Q: What is the target, and where does the binder sit?

A: It is a phage head closure protein from Anaerostipes hadrus, possibly just one domain of it. The binder, an antibody Fv, covers a patch of strands, loops and helical residues.

Q: The target sequence is MSRTYDRPISIQRINETTETWEDAYKVHASINKTKADNQYLDAGSIRSKKNLTFEIRYFSDLEDISFNLQAYRIIYQGVPFSIEDYDDYMLQHRSVKILGVSY

The starting Fv is VH: QVQLQQSGPELVRPGVSVKISCKGSGHNFIDFPMHWVRQSHVKSLEWIGVIAFYSGYTNYNQRFKGKATMTVDKSSSTAYLELARLTSEDSAIYYCSRMLLRFSPGKSYWGQGTTLTVSS VL: DIMLTQSPLSLPVSLGDQASISCRSSQGLLHSNGNNLLEWYLQKPGQSPKLLIYKASNRASGVPDRFSGSGSGTDFILKISRVEAEDLGVYYCFQQLSKSPTFGGGTKLEIK

A model of the two together, with the target as the first chain:
């Protein structure tokens, strides 16, 4: 699989004072659709979710994101994704995989 | 105005499980993570963990792994703390809290606390 | 885990006195961005904790200016310039530098 970082995304951080999401970083990602949909029950119904893996080049500010995943989300093509996981393979600081779950 | 309302006090015997709820109000409440903290006479305040409403992402204090399970219900703006295999050492006041994010100014919000008493 | 050690455990004072409460961390709390990630809370009798100070020295909204925080690295101090009756309770420091935040053991402020 070619590692092409060609999909623009925004990484947003929640602003506690305004209680709104603000762009923190704008980067390009390689997006893998290995988990496109999940099913789970909510109020007795089945809901589909979209799971995407966003692979981005490492940059030093990602360390704060990794310690504070609950404060960040990803916007891709206008769709928000909550962050479920972060993986900097063996802490090599080359690329990072972020698992996003659509709202 | 953010308010956190917790479920009422629990008196239980050792060995059972209990599930404490924390219902939040306010605009955009589920955009913020929920923390759980307990307060006992022996160890005072202990951070249990944090949960994100949308993704279900959790980060637990290692001491509480296997004891505590955090879950959420986005539609009701409610967070839950389940405590398993209770012993008298689990007797404490349990708080939910919207704490400050790192590097951010703001307000912190705390529930009123849920007293758990585990007695034989 | 980062350990926070508070002193004294109990601090009896007279109204109008200055009070100082110490918090010592087992590791430095200064982040590379220049912020010390230490908070102070007050828990009044029968109440939930309430935030007083964040980032070591910034007062939270609504906190009187008689409260001040200082320190850097491993040593932090909360000062109350003129203690009032409403200030009694237990003071806790709290760190958010690590992925697993921790509280100090508490300092009880008692008014004679």
């Amino acid at each position: 699989m070619s590692r092409t970082y060609d999909r623009p995304i925004s990484i947003q951080r929640i602003n506690e004072t305004t209680e709104t999401w603000e762009d923190a970083y704008k980067v390009h990602a390689s997006i893998n659709k290995t988990k496109a949909d999940n099913q789970y029950l909510d109020a007795g119904s089945i809901r589909s979710k979209k799971n995407l893996t966003f692979e981005i080049r490492y940059f030093s500010d990602l360390e704060d994101i990794s310690f504070n995943l609950q404060a960040y989300r990803i916007i891709y093509q206008g769709v928000p994704f909550s962050i479920e996981d972060y993986d900097d393979y063996m802490l090599q600081h080359r690329s990072v995989k972020i698992l996003g779950v659509s709202y | 105005q953010v308010q956190l309302q917790q479920s009422g006090p629990e008196l239980v015997r050792p060995g059972v499980s209990v599930k404490i709820s924390c219902k939040g109000s306010g605009h955009n409440f589920i955009d913020f993570p929920m923390h759980w903290v307990r307060q006992s006479h022996v160890k005072s305040l202990e951070w249990i963990g944090v949960i994100a409403f949308y993704s279900g992402y959790t980060n637990y204090n290692q001491r509480f792994k296997g004891k505590a399970t955090m879950t959420v219900d986005k539609s009701s703006s409610t967070a839950y703390l389940e405590l398993a295999r209770l012993t008298s050492e689990d007797s404490a006041i349990y708080y939910c809290s919207r704490m400050l994010l790192r590097f951010s100014p703001g307000k912190s919000y705390w529930g009123q606390g849920t007293t758990l008493t585990v007695s034989s | 885990d980062i350990m926070l050690t508070q002193s004294p455990l109990s601090l009896p004072v007279s109204l109008g006195d200055q009070a100082s409460i110490s918090c010592r961390s087992s590791q430095g709390l200064l982040h590379s961005n220049g912020n010390n990630l230490l908070e102070w809370y007050l828990q009044k009798p029968g109440q939930s904790p309430k935030l007083l100070i964040y980032k070591a020295s910034n007062r939270a909204s609504g906190v009187p200016d008689r409260f001040s925080g200082s320190g850097s690295g491993t040593d932090f101090i909360l000062k109350i310039s003129r203690v009032e009756a409403e200030d009694l309770g237990v003071y806790y420091c709290f760190q958010q530098l690590s992925k697993s935040p921790t509280f100090g053991g508490g300092t009880k402020l008692e008014i004679k």

How do they meet?

A: All structures and binding changes here are a model's predictions for each variant, not measurements. Numbering is sequential along each chain. Heavy-chain CDR-H1 lies against target I14, E16, E19 and W21, CDR-H2 against L69, Q70, S82 to E84 and Y103, and CDR-H3 against R13, E16, E19, D64, F67 and A71. The light chain touches F67. Each design is compared with the parent sequence, the best one so far.

Q: What does light-chain H31→F in CDR-L1 do?

A: Predicted binding is much weaker, and the model cannot place the Fv reliably. The histidine has no consistent target contact, so lost contacts do not explain this. Phenylalanine may be a poor neighbor for the nearby acidic target D64.

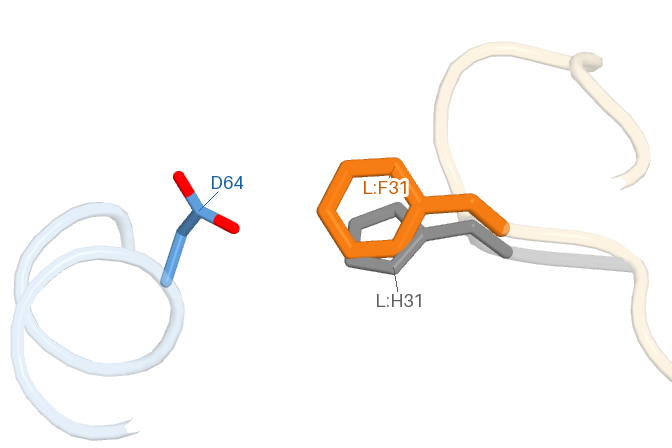
Light-chain H31→F is laid onto the parent's pose near target D64, with the old side chain gray, the new one orange and target residues blue. Only one of the repeated predictions is pictured each time, with dashes for its possible hydrogen bonds; only those that persist from model to model count as bonds in the text.

Q: And heavy-chain P33→N in CDR-H1 with P105→K in CDR-H3?

A: The pair is computed to be strongly unfavorable, leaving the pose uncertain. P33 rests against target Q70, while P105 only grazes E16 and T17. Removing two prolines may loosen both loops, but their effects cannot be separated.

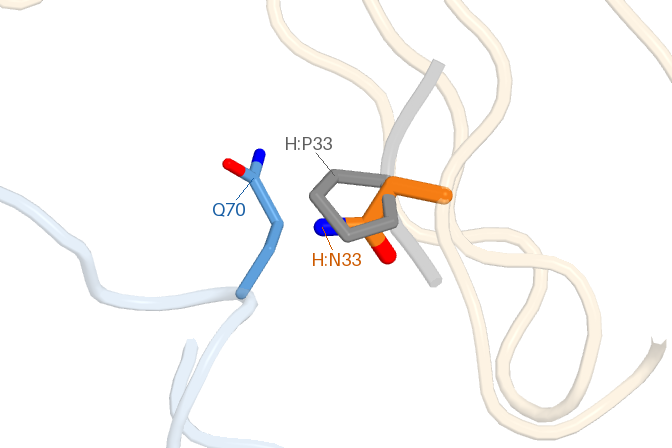
Heavy-chain P33→N is shown with target Q70.

Q: What about heavy-chain Y54→V, Y57→F and N59→T, around CDR-H2?

A: This design is expected to be a much stronger binder and becomes the parent sequence. V54 keeps the contact with target Y103 using a smaller side chain. F57, lacking tyrosine's hydroxyl, touches Q70 and E84 as well as L69. T59 hydrogen-bonds to Q70, where asparagine has no lasting contact. Elsewhere, contacts form with target I14 and A71, while heavy-chain S104 loses its bond to R13. A closer fit around Q70 is plausible, though no substitution can take sole credit.

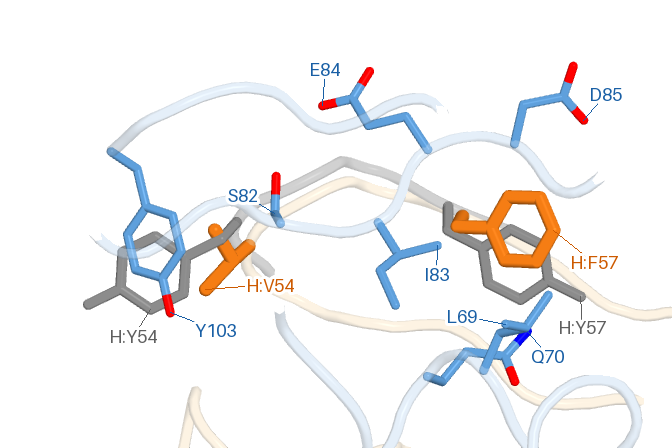
Heavy-chain Y57→F and Y54→V are shown with target L69, Q70, E84 and Y103.

Q: How does heavy-chain F32→V fare with light-chain L97→F and K99→Y in CDR-L3?

A: The modelled interaction gets much weaker. V32 still touches target I14 and E16 but no longer reaches E19. The new light-chain rings add no partners: position 97 still just brushes F67, and 99 still lies against it. Heavy-chain S55 and L101 also lose hydrogen bonds to target I83 and E16. Losing the broad F32 ring is one possible cause.

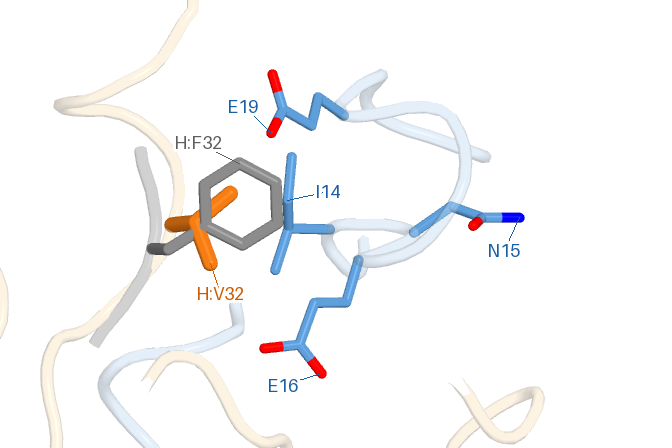
Heavy-chain F32→V is shown with target I14, E16 and E19.

Q: What about heavy-chain F32→E alone?

A: It is computed to be highly unfavorable, with no dependable pose. The phenylalanine covers target I14 between E16 and E19. Glutamate probably both removes that nonpolar cover and repels the two acids.

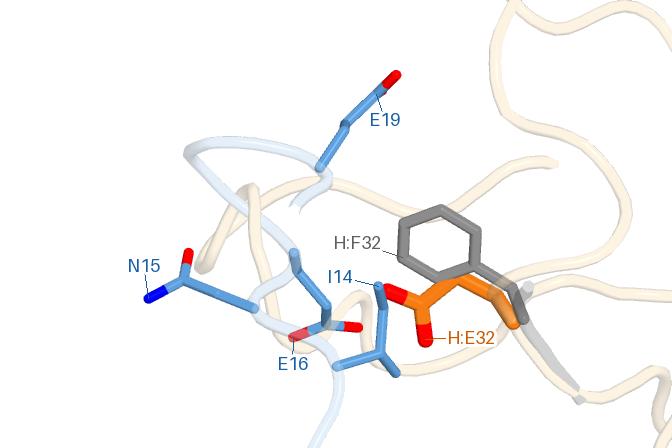
Heavy-chain F32→E is laid onto the parent's pose beside target I14, E16 and E19.

Q: What follows from heavy-chain V50→I, T59→K and L101→I?

A: Predicted binding is far weaker, and the placement is unclear. V50 touches target Q70, and T59 hydrogen-bonds to it, so larger side chains could crowd that residue. L101 contacts I14, E16 and A71, with a backbone bond to E16, and isoleucine's branch near the backbone may not fit there.

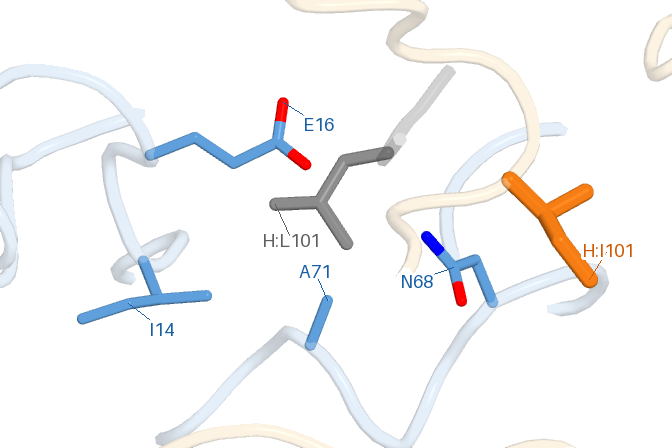
Heavy-chain L101→I is overlaid on the parent's pose with target I14, E16 and A71.

Q: And heavy-chain D31→H with F57→W?

A: This is expected to be a much weaker binder. H31 retains target I14 and W21. W57 retains L69, Q70 and E84 and adds a hydrogen bond to the E84 backbone. Elsewhere, contacts with R13 and E63 appear, while others with A71, I83 and I14 disappear. This exchange does not clearly explain so large a drop.

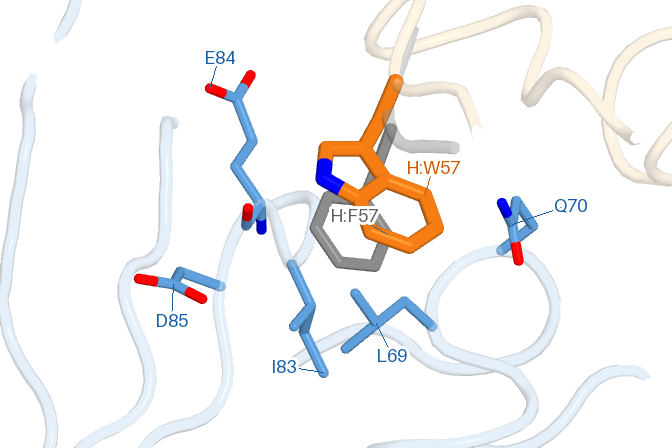
Heavy-chain F57→W is shown with target L69, Q70 and E84.

Q: What about heavy-chain N28→D, S55→D and F57→Q?

A: The modelled interaction gets far weaker, and no trustworthy pose emerges. N28 and S55 hydrogen-bond to the backbones of target E19 and I83. Aspartates would put negative charge beside E19 and E84, while glutamine gives up the ring against L69. Any of these could contribute.

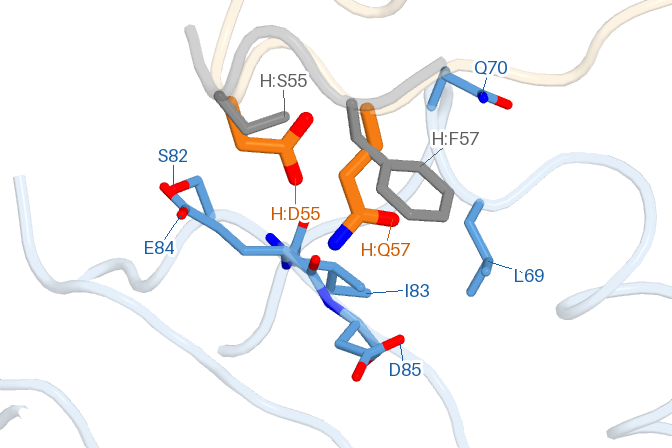
Heavy-chain F57→Q and S55→D are laid onto the parent's pose near target L69, Q70, I83 and E84.

Q: What does heavy-chain F103→H in CDR-H3 do?

A: Predicted binding is stronger, and the substitution joins the parent sequence. Phenylalanine simply leans on target D64, whereas histidine hydrogen-bonds to it and lies against R13. A polar ring seems better suited to this charged spot. Heavy-chain R98 also gains a salt bridge to target E16, and L100 meets I14 and E16, although heavy-chain P33, S55 and L101 each lose a contact.

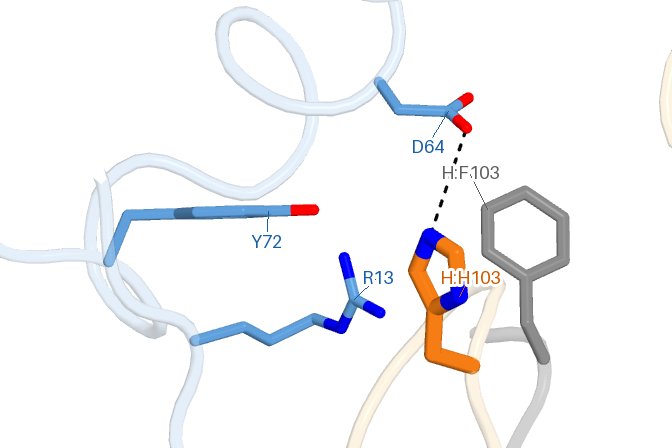
Heavy-chain F103→H is shown with target R13, D64 and Y72.

Q: And heavy-chain F32→Y, R102→G and H103→F together?

A: They are computed to be very unfavorable, with the pose in doubt. Glycine cannot replace R102's salt bridges to target E63 and D64 or its contact with F67. Position 103 returns to the less favored phenylalanine, which cannot make histidine's bond to D64. The effect of tyrosine's extra hydroxyl near I14 remains unknown.

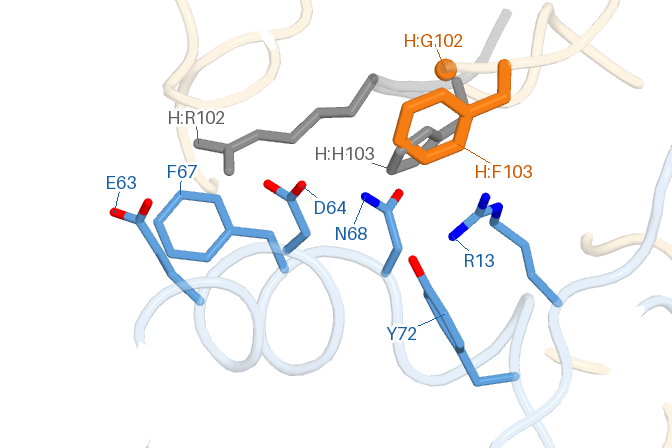
Heavy-chain R102→G and H103→F are overlaid on the parent's pose with target R13, E63, D64 and F67.

Q: How about heavy-chain I51→L, A52→I and R102→P?

A: Predicted binding is much weaker, without a settled pose. Proline removes the charge that pairs with target E63 and D64 and may bend CDR-H3. I51 hardly reaches Q70, but A52 sits against it, where isoleucine may be too bulky.

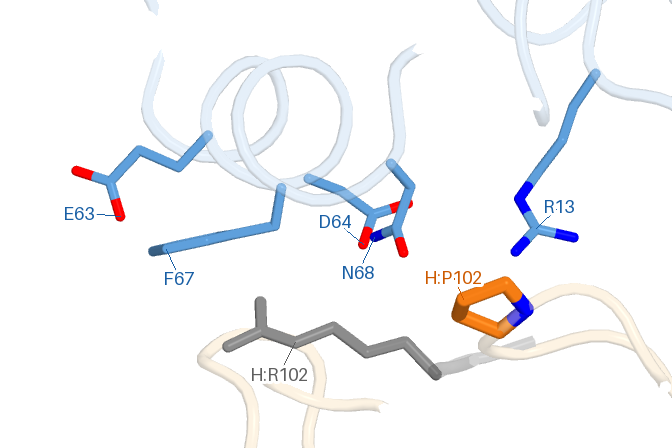
Heavy-chain R102→P is shown with target E63, D64 and F67.

Q: What happens with heavy-chain I51→S and T59→S?

A: The modelled interaction gets much weaker, and the Fv's position is uncertain. Serine could in principle keep T59's hydrogen bond to target Q70, and I51 makes little contact, so the contacts offer no clear explanation. The smaller side chains may support CDR-H2 less well.

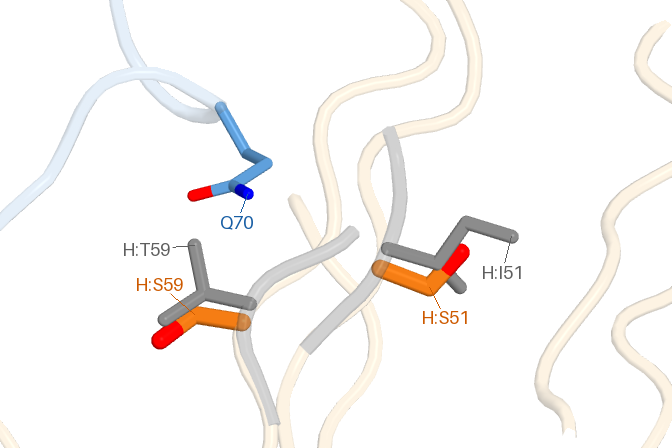
Heavy-chain T59→S and I51→S are laid onto the parent's pose near target Q70.

Q: And heavy-chain N28→Q, F32→S and V54→L?

A: The design is expected to be a far weaker binder, with no reliable placement. Serine is probably too small to cover target I14, E16 and E19. The longer glutamine may miss N28's bond to the E19 backbone, and leucine changes the shape facing Y103. Their individual effects are unresolved.

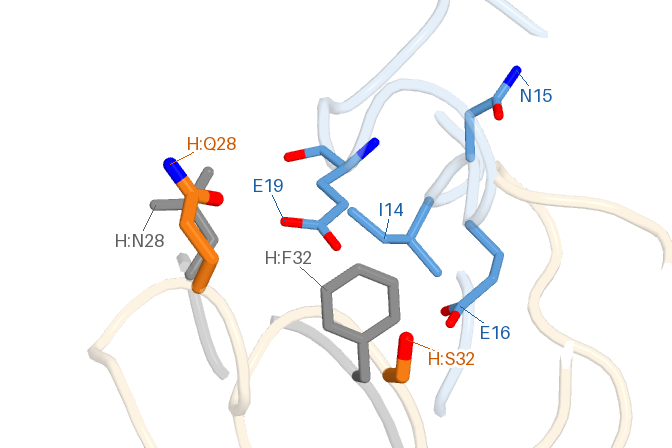
Heavy-chain N28→Q and F32→S are overlaid on the parent's pose with target I14, E16 and E19.

Q: What about heavy-chain F57→L with P105→G?

A: The pair is computed to be favorable and enters the parent sequence. L57 keeps the contact with target L69 and the backbone bond to Q70, but gives up the ring's other contacts with Q70 and E84. P105 only rests against E16, while G105 hydrogen-bonds to it through its backbone, perhaps because glycine has the amide hydrogen that proline lacks. Heavy-chain S104 also bonds to E16, and L101 reaches F67. The losses include heavy-chain R98's bridge to E16 and a bond that light-chain H31 makes to D64 in the parent. Either substitution could drive the gain.

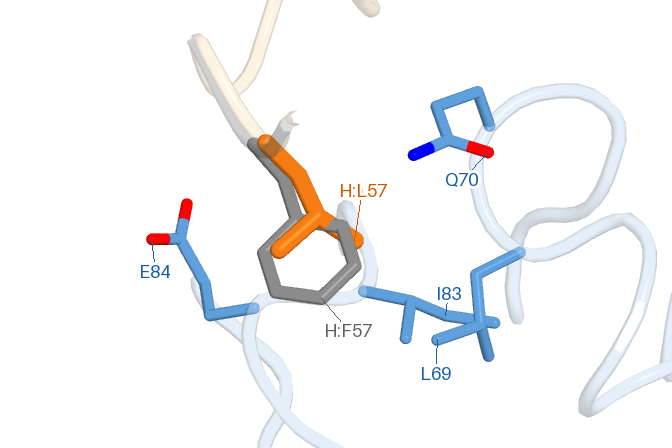
Heavy-chain F57→L is shown with target L69, Q70 and E84.

Q: How do heavy-chain N28→R, L100→I and R102→D fare?

A: Predicted binding is far weaker, and the pose is unresolved. D102 reverses the charge facing target E63 and D64, probably turning attraction into repulsion. The other substitutions may disturb N28's bond to the E19 backbone and L100's fit against I14 and E16.

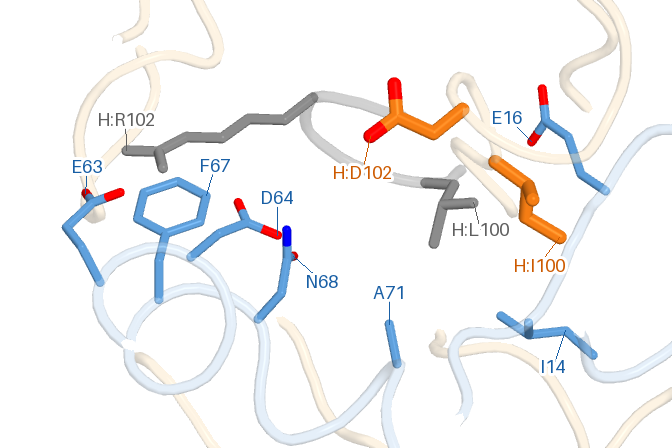
Heavy-chain R102→D and L100→I are laid onto the parent's pose near target I14, E16, E63 and D64.

Q: And heavy-chain F32→V and P33→L with light-chain S98→F?

A: The modelled interaction gets much weaker, with no convincing pose. Valine shrinks the side chain covering target I14 and E19, and leucine replaces the compact proline against Q70. Light-chain S98 only skims F67, and whether a ring fits there cannot be told from this combination.

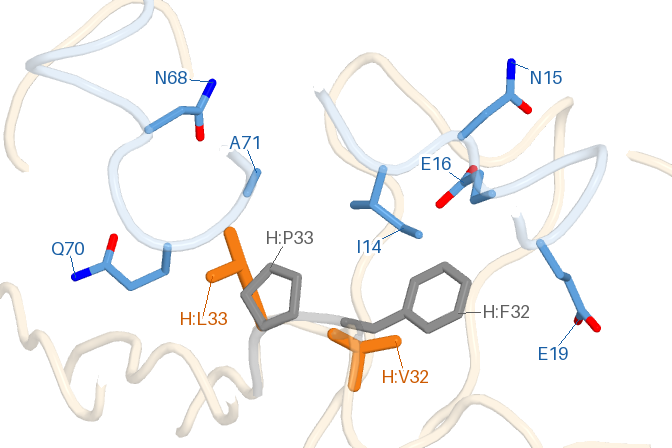
Heavy-chain P33→L and F32→V are overlaid on the parent's pose with target I14, E19 and Q70.

Q: Which design is best overall?

A: The one carrying heavy-chain Y54→V, Y57→L, N59→T, F103→H and P105→G, with the light chain unchanged. Its interface is confidently modelled, and predicted binding is much stronger than at the start. Its sequence is VH: QVQLQQSGPELVRPGVSVKISCKGSGHNFIDFPMHWVRQSHVKSLEWIGVIAFVSGLTTYNQRFKGKATMTVDKSSSTAYLELARLTSEDSAIYYCSRMLLRHSGGKSYWGQGTTLTVSS VL: DIMLTQSPLSLPVSLGDQASISCRSSQGLLHSNGNNLLEWYLQKPGQSPKLLIYKASNRASGVPDRFSGSGSGTDFILKISRVEAEDLGVYYCFQQLSKSPTFGGGTKLEIK

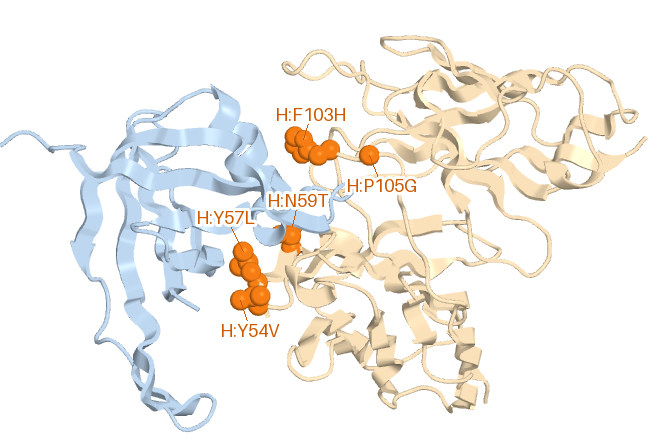
The whole final complex is shown with the target pale blue, the binder pale orange and side chains that differ from the start as orange spheres.

Q: What does this target want from a binder?

A: The predictions favor positive or polar partners for its acids: heavy-chain R102 for target E63 and D64, H103 between D64 and R13, and R98 for E19. Target E16 takes hydrogen bonds from heavy-chain S104 and the backbone of residues 105 to 107. In the best design, light-chain H31 also bonds to E63, and heavy-chain N28 to the E19 backbone.

They also favor nonpolar cover, with heavy-chain F32 and L100 on target I14, L101 on F67, L57 on L69 and V54 on Y103. Compact heavy-chain P33, V50 and A52 surround target Q70, and T59 hydrogen-bonds to it.

The clearest substitutions to avoid are heavy-chain F32→E and light-chain H31→F, each computed to be strongly unfavorable alone. Other replacements of heavy-chain F32, loss of R102, added acids near the target's glutamates and extra bulk around Q70 also look unfavorable, though that evidence comes from combined substitutions.